# Minibinder design against hydrogenase 3 maturation endopeptidase HyCI

The target is hydrogenase 3 maturation endopeptidase HyCI from a candidate division WOR-3 bacterium.

Target sequence: MVLIIGVGNRDRGDDGIGSIIAESLIKEGFDNVLDCERIPENYLSKIIEQKPKKIIFIDAGDFGGKVGEIRVFKKEEWQNFKKFTFSTHTLPLNMLCSLIEKLINCEIHILGIQVKAIAFYQGLSEELKENLPKIIEQIKEFLKERKYGTYL

Starting binder, the first reference: SKKRFRRGLRVFLKLVDILEEYFPPFREELEEIKEKFREQIARKPPRFTEEEKNELYRIFLRLLYRAENGEMDEEELEKYLDRIEKILREN

Folding the sequences together gives this model.
Amino acid sequence: MVLIIGVGNRDRGDDGIGSIIAESLIKEGFDNVLDCERIPENYLSKIIEQKPKKIIFIDAGDFGGKVGEIRVFKKEEWQNFKKFTFSTHTLPLNMLCSLIEKLINCEIHILGIQVKAIAFYQGLSEELKENLPKIIEQIKEFLKERKYGTYL
Amino acid sequence: SKKRFRRGLRVFLKLVDILEEYFPPFREELEEIKEKFREQIARKPPRFTEEEKNELYRIFLRLLYRAENGEMDEEELEKYLDRIEKILREN
Repeated sequence: MVLIIGVGNRDRGDDGIGSIIAESLIKEGFDNVLDCERIPENYLSKIIEQKPKKIIFIDAGDFGGKVGEIRVFKKEEWQNFKKFTFSTHTLPLNMLCSLIEKLINCEIHILGIQVKAIAFYQGLSEELKENLPKIIEQIKEFLKERKYGTYL
Repeated sequence: SKKRFRRGLRVFLKLVDILEEYFPPFREELEEIKEKFREQIARKPPRFTEEEKNELYRIFLRLLYRAENGEMDEEELEKYLDRIEKILREN
């Protein structure tokens, strides 16, 4: 079973994108999606007890891409995220991933979405809003190509 | 299910074992915490809520993060262990 987890803080501009995408996928009928909002550690019991074989986190990132660009990070990359500037006020996502791997036999990927800025306002920048339908379709195609989940 | 819930509690035994590797001087206190977890796993019915389990996960995640980065002092560790024991005692 593959579990898809959106992470994001909707009160911090583009940093909300992962949570927004997870909510959109859930509304479209995906049954293997979890919207953790800004606190994925509040869902650890649920995640670990499901014993997924693969987790795909969807999160905002700054990896030098074009705004809206999607990049998938595997363990070899995300375990070294000290080179990347993601969240500044919660535990780094790579530490959460490391903990999960210590507890269950699970492959973890991070699907990063390039954002422009994290700021104190609610909602996505106009640039991400305009790209959101395309970003969602790209994510759905990624999941379909790898047979990661079921659509209802 | 109560069986899945009980298996979920056994994960905390693994987490305590990991902490013992980082904090050898606290081994005795950590072993006492392991015994309290074993008691909870054996209870019928188990009394932990999802909220209490997630609080425990948050505490362990923070402890391990700080341990791996060399940022934990012993006074702070004691405060977190006291919180774990309080959660276990209240159940």

All structures and binding outcomes here are computed, and none has been measured.

1. The first variant combines Lys14Arg, Leu61Ile and Glu68Asp. In helix 1, Lys14 grazes target Lys102 and Leu103. In helix 3, Leu61 rests on target Leu91, Leu96 and Leu99, while Glu68 touches Met95 and pairs with Lys102. Predicted binding is improved, and this becomes the reference. Arg14 packs against target Leu103 and hydrogen-bonds to its backbone, Ile61 adds Met95, and Asp68 hardly reaches Lys102. The added contacts may outweigh the lost salt bridge, but no substitution can be credited alone.

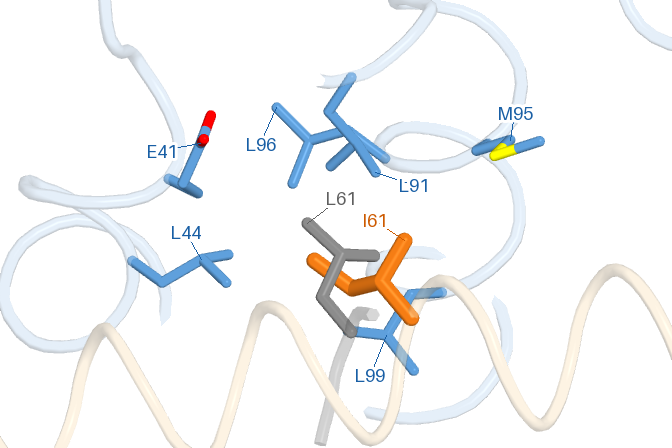
Leu61Ile beside target Leu91, Met95, Leu96 and Leu99, with the old side chain gray, the new one orange and target residues blue. Here and below, any dashes link polar atoms that lie close in one sampled model; the discussion ignores those that don't recur across predictions.

2. Leu15Val, Lys53Glu and Arg58Tyr come next. Leu15, in helix 1, lies against target Leu99 and Leu103. In helix 3, Lys53 has no stable partner and Arg58 leans on target Glu41. The modelled interaction gets weaker. Val15 keeps only Leu103, Glu53 also lacks a partner, and Tyr58 trades Glu41 for Leu91. Reduced hydrophobic reach or the loss of a positive charge near Glu41 could be responsible.

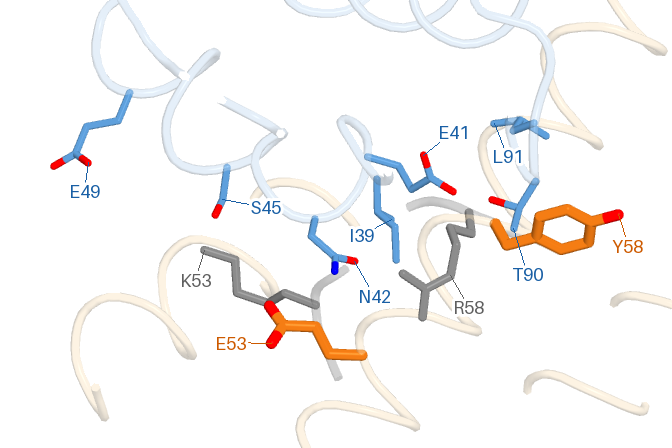
Arg58Tyr and Lys53Glu with target Glu41, Asn42, Glu49 and Leu91.

3. Leu15Ile, Tyr57Met and Leu64Arg alter the leucine on target Leu99 and Leu103, along with helix 3 residues touching Leu44 and Leu99, respectively. The calculation strongly disfavors the variant. No reliable complex emerges, so the cause is unresolved.

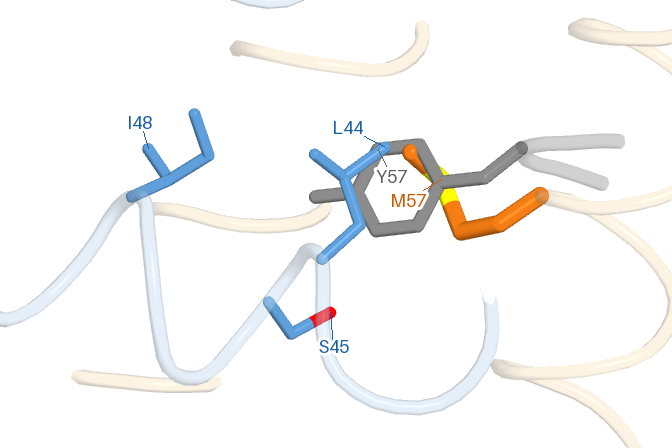
Tyr57Met with target Leu44, Ser45 and Ile48.

4. Asn54Tyr, Ile61Leu and Arg62Phe all fall in helix 3. Asn54 skims target Glu41 and Asn42, Ile61 covers the hydrophobic patch around Met95, and Arg62 hydrogen-bonds to the Thr90 backbone. Together they are predicted to diminish binding. Tyr54 meets target Asn42, but Leu61 gives up Met95, and Phe62, unable to donate a side-chain hydrogen bond, has no lasting contact. Either loss may matter.

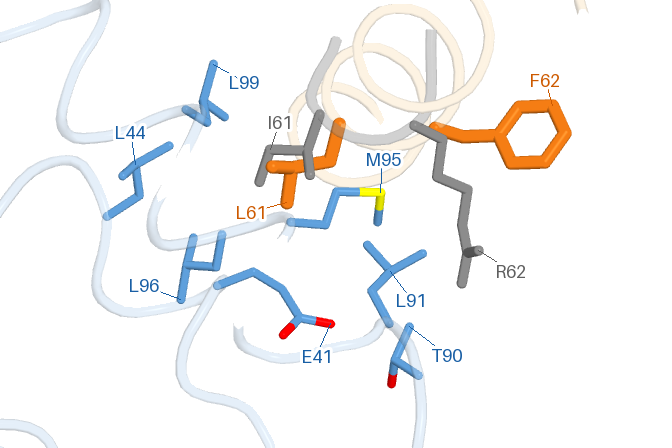
Ile61Leu and Arg62Phe with target Thr90, Leu91, Met95, Leu96 and Leu99.

5. Glu50Phe replaces a helix 3 residue that only brushes target Asn42. It is predicted to boost binding and is carried forward. Phe50 touches Asn42 just as lightly, so contacts do not explain the gain. Removing a negative charge near an acidic part of the target might help.

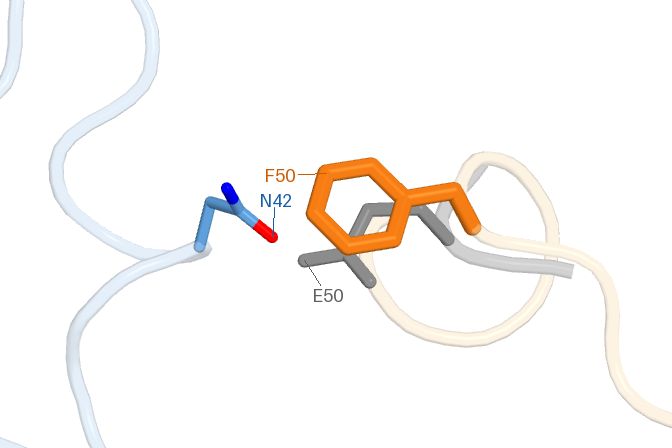
Glu50Phe near target Asn42, with the old binder overlaid on the new pose.

6. Leu15Thr changes only the residue lying on target Leu99 and Leu103. Predicted binding is sharply reduced, and the model finds no convincing placement. A short, polar side chain probably covers these leucines poorly.

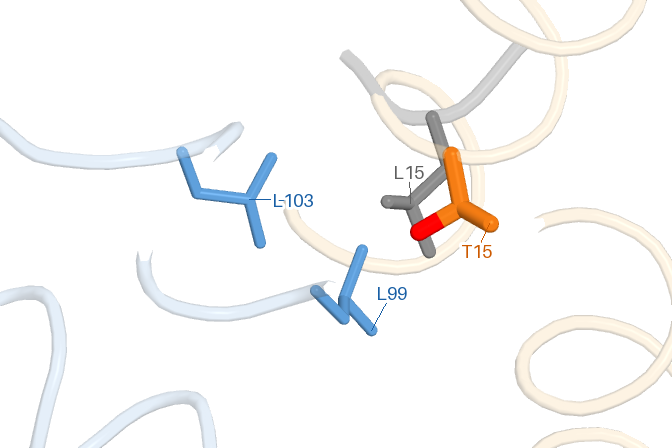
Leu15Thr with target Leu99 and Leu103.

7. Leu15Ala is joined by Tyr22Arg and Tyr57Ile. Leu15 contacts the same target leucines, Tyr22 in helix 1 hydrogen-bonds to Lys102, and Tyr57 packs against Glu41 and Leu44. This variant is disfavored by the calculation. Ala15 scarcely reaches Leu103, Arg22 puts a like charge beside Lys102, and Ile57 retains only Glu41. Lost packing and repulsion are both plausible causes.

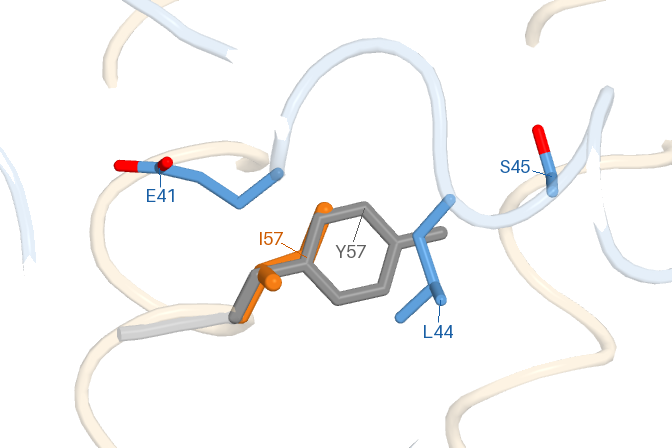
Tyr57Ile with target Glu41, Leu44 and Ser45.

8. Lys53Asn alters a residue in faint contact with target Asn42. It is predicted to weaken binding. Asn53 is equally marginal, and binder Val11 even gains target Ile48, so the contacts offer no explanation. The lysine's charge may be useful at longer range.

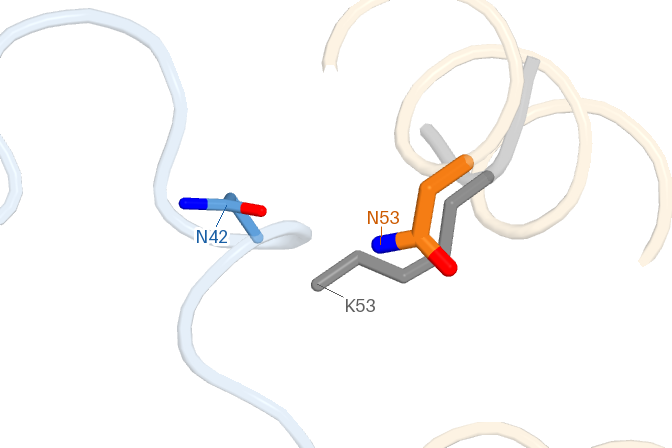
Lys53Asn near target Asn42.

9. Leu64Asn puts an amide where leucine meets target Leu99. Predicted binding is essentially unchanged, and the reference keeps Leu64. Asn64 still touches Leu99 and hydrogen-bonds to target Lys102, perhaps offsetting its lower hydrophobicity.

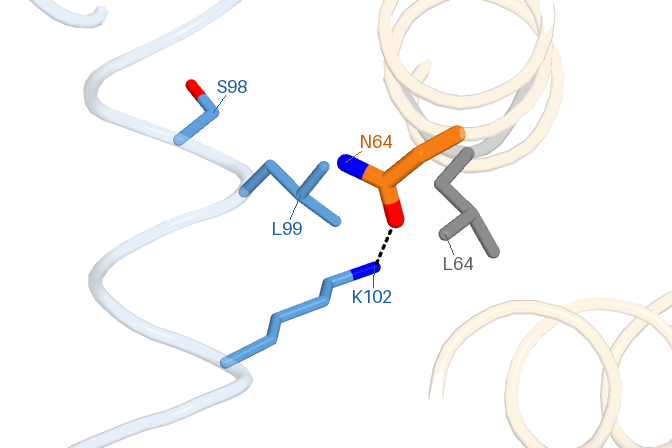
Leu64Asn with target Ser98, Leu99 and Lys102.

10. Ile18Thr, Phe50Tyr and Leu64Glu add polarity to a helix 1 residue resting on target Lys102, the ring near Asn42 and the leucine on Leu99. The calculation heavily disfavors the combination. Without a dependable pose, the effects cannot be separated.

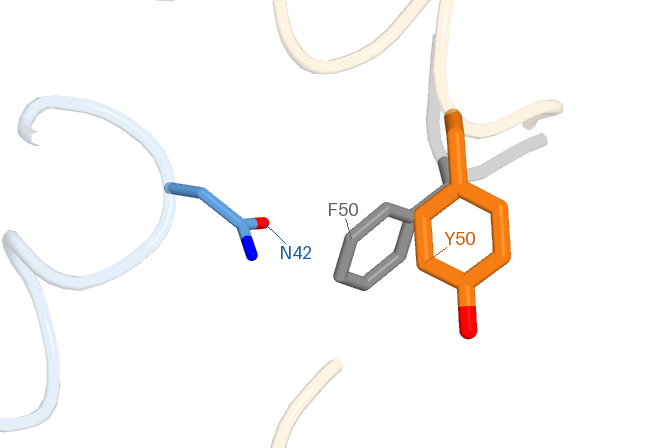
Phe50Tyr near target Asn42, with the variant overlaid on the earlier design's pose.

11. Gly8Asp adds a side chain in helix 1, where glycine barely meets target Ser45. The modelled interaction gets stronger, making this the reference. Asp8 hydrogen-bonds to Ser45, and binder Arg7 now lies against target Glu49, although binder Asn54 loses its packing on Asn42. The new bond likely helps, and replacing glycine may also steady the helix.

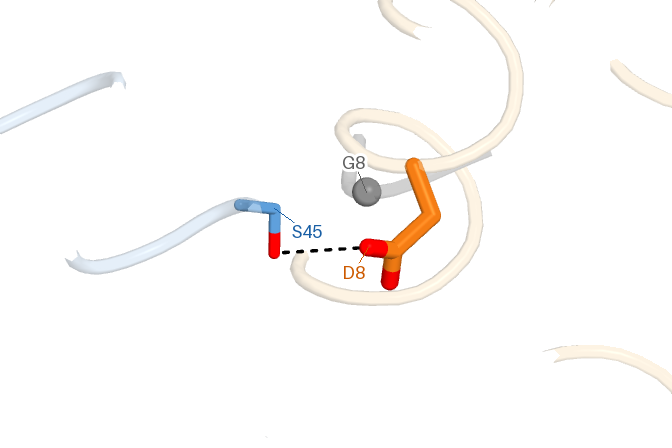
Gly8Asp with target Ser45.

12. Tyr65Ile replaces a helix 3 ring that covers target Met95 and hydrogen-bonds to Asn94. It is predicted to diminish binding greatly. Ile65 touches Met95 and Ser98 but cannot make that bond. Binder Tyr57 and Arg58 also leave target Glu41, and Arg62 releases Thr90, suggesting that the tyrosine helps seat the whole helix.

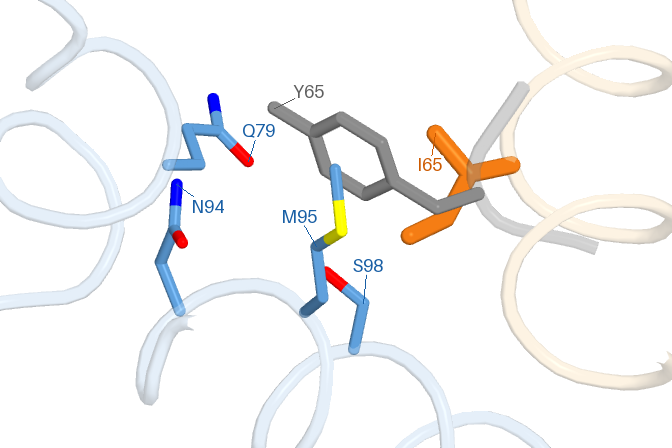
Tyr65Ile with target Asn94, Met95 and Ser98.

13. Tyr57Arg changes the residue against target Glu41 and Leu44. It is favored by the calculation and enters the reference. Arg57 lies along target Glu41 and Asn42, while binder Phe50 settles on Ile39 and Asn42, and binder Ile18 on Lys102. A flexible, positive side chain probably suits the acidic neighborhood, although it forms no salt bridge.

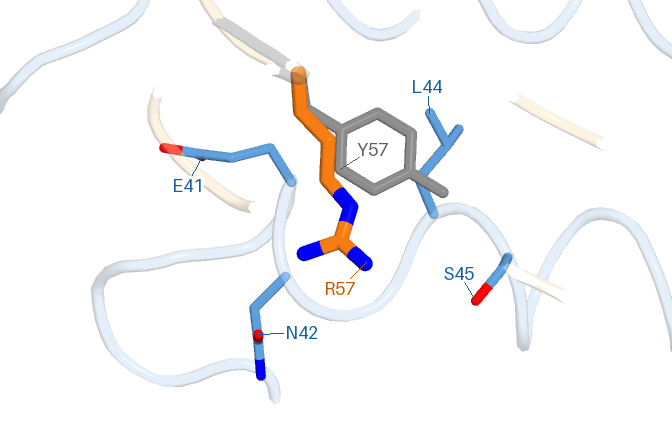
Tyr57Arg with target Glu41, Asn42, Leu44 and Ser45.

14. Leu15Thr returns in this newer background, where Leu15 still packs against target Leu99 and Leu103. Predicted binding is reduced, though less severely than before. Thr15 only grazes both, and binder Leu64 loses Leu99. The polar contacts added since may now hold the complex together despite thinner packing.

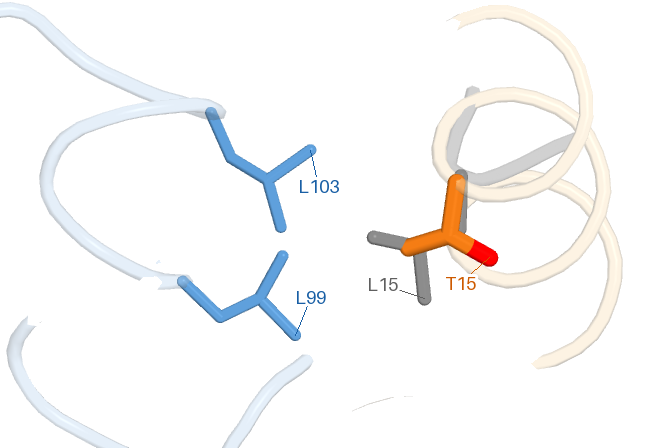
Leu15Thr in the newer background, with target Leu99 and Leu103.

15. Asn54Asp replaces an amide that now hydrogen-bonds to both the backbone and side chain of target Asn42. The modelled interaction gets much weaker. Asp54 hardly touches Asn42, binder Phe50 loses its packing, and binder Arg58 loses a salt bridge to target Glu41. Aspartate lacks the amide's hydrogen-bond donor and may be repelled by Glu41.

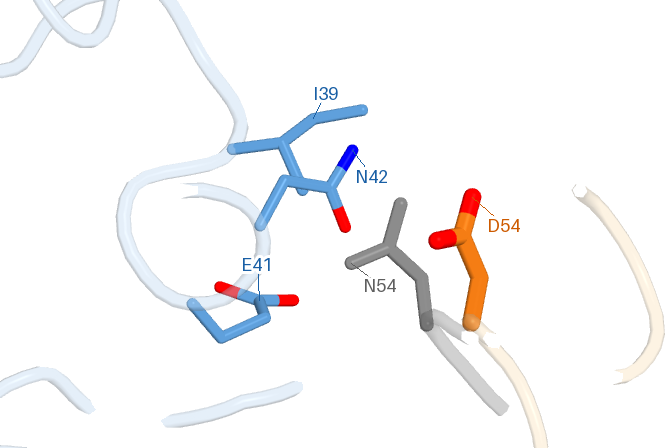
Asn54Asp with target Ile39, Glu41 and Asn42.

16. Leu15Phe enlarges the side chain on target Leu99 and Leu103. It is predicted to weaken binding substantially. Phe15 keeps both and adds target Leu44, but binder Ile18 leaves Lys102 and binder Asn54 loses its bonds to Asn42. The ring seems to shift the binder at the expense of contacts elsewhere.

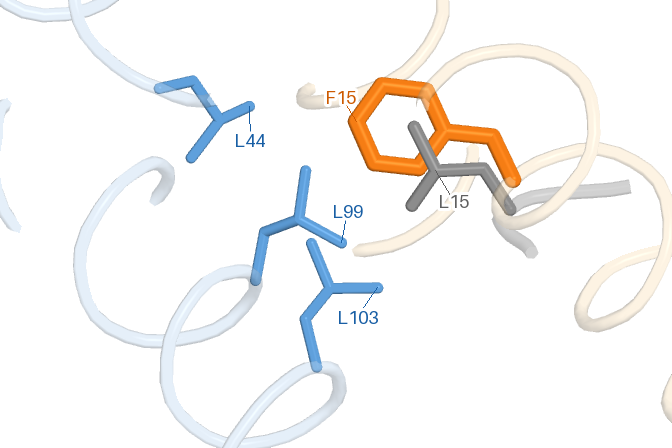
Leu15Phe with target Leu44, Leu99 and Leu103.

17. Lys3Tyr, Leu15Thr and Arg62Ile are combined. Lys3, in helix 1, has no steady partner, Leu15 sits on target Leu99 and Leu103, and Arg62 touches Leu91 and bonds to the Thr90 backbone. The calculation disfavors this variant. Tyr3 reaches target Lys46, but Thr15 has little contact, Ile62 keeps only Leu91, and binder Asn54 loses its bonds to Asn42. Leu15Thr alone could account for the decline.

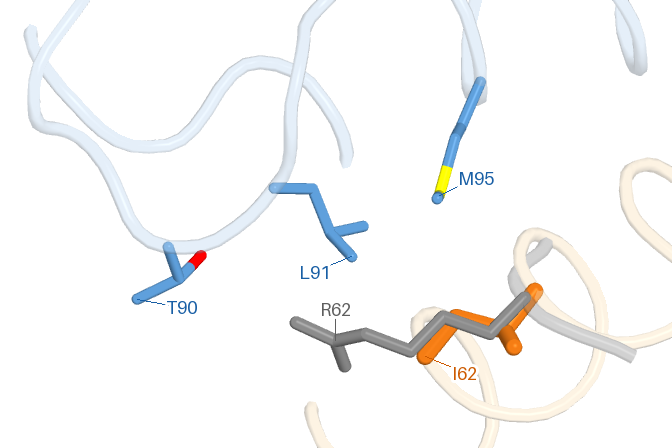
Arg62Ile with target Thr90, Leu91 and Met95.

The best design is variant 13, carrying Gly8Asp, Lys14Arg, Glu50Phe, Tyr57Arg, Leu61Ile and Glu68Asp. Its predicted binding is far stronger than that of the starting binder, and its interface is modelled with confidence.

Final sequence: SKKRFRRDLRVFLRLVDILEEYFPPFREELEEIKEKFREQIARKPPRFTFEEKNELRRIFIRLLYRADNGEMDEEELEKYLDRIEKILREN

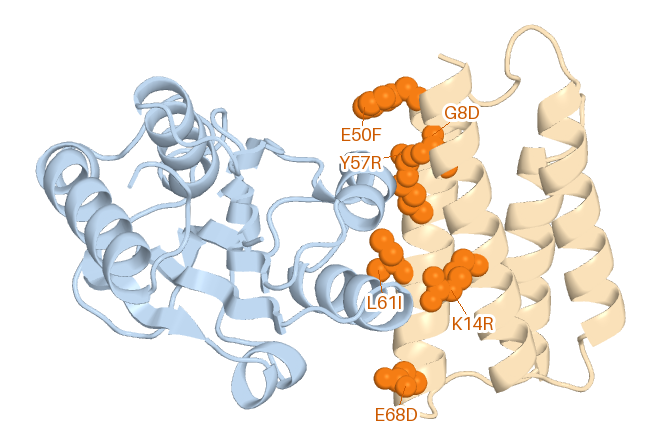
The final complex, with the target pale blue, the binder pale orange and side chains that differ from the start as orange spheres.

The predictions favor close-fitting hydrophobic side chains over target Leu91, Met95, Leu96, Leu99 and Leu103. On the binder, that means Leu15, Tyr65 and probably Ile61, while position 64 also tolerates asparagine. Around this core they favor polar partners: Asn54 for target Asn42, Asp8 for Ser45, and Arg57 and Arg58 beside Glu41, with Phe50 against Ile39 and Lys53 retained. Backbone hydrogen bonds from Arg14 to target Leu103 and Arg62 to Thr90, and contacts from Ile18, Tyr22 and Asp68 to Lys102, complete the modelled interface, though none is tested alone. The calculations argue against smaller, polar or bulkier residues at binder position 15, acidic residues at 50 or 54, and swapping the tyrosine at 65 for isoleucine.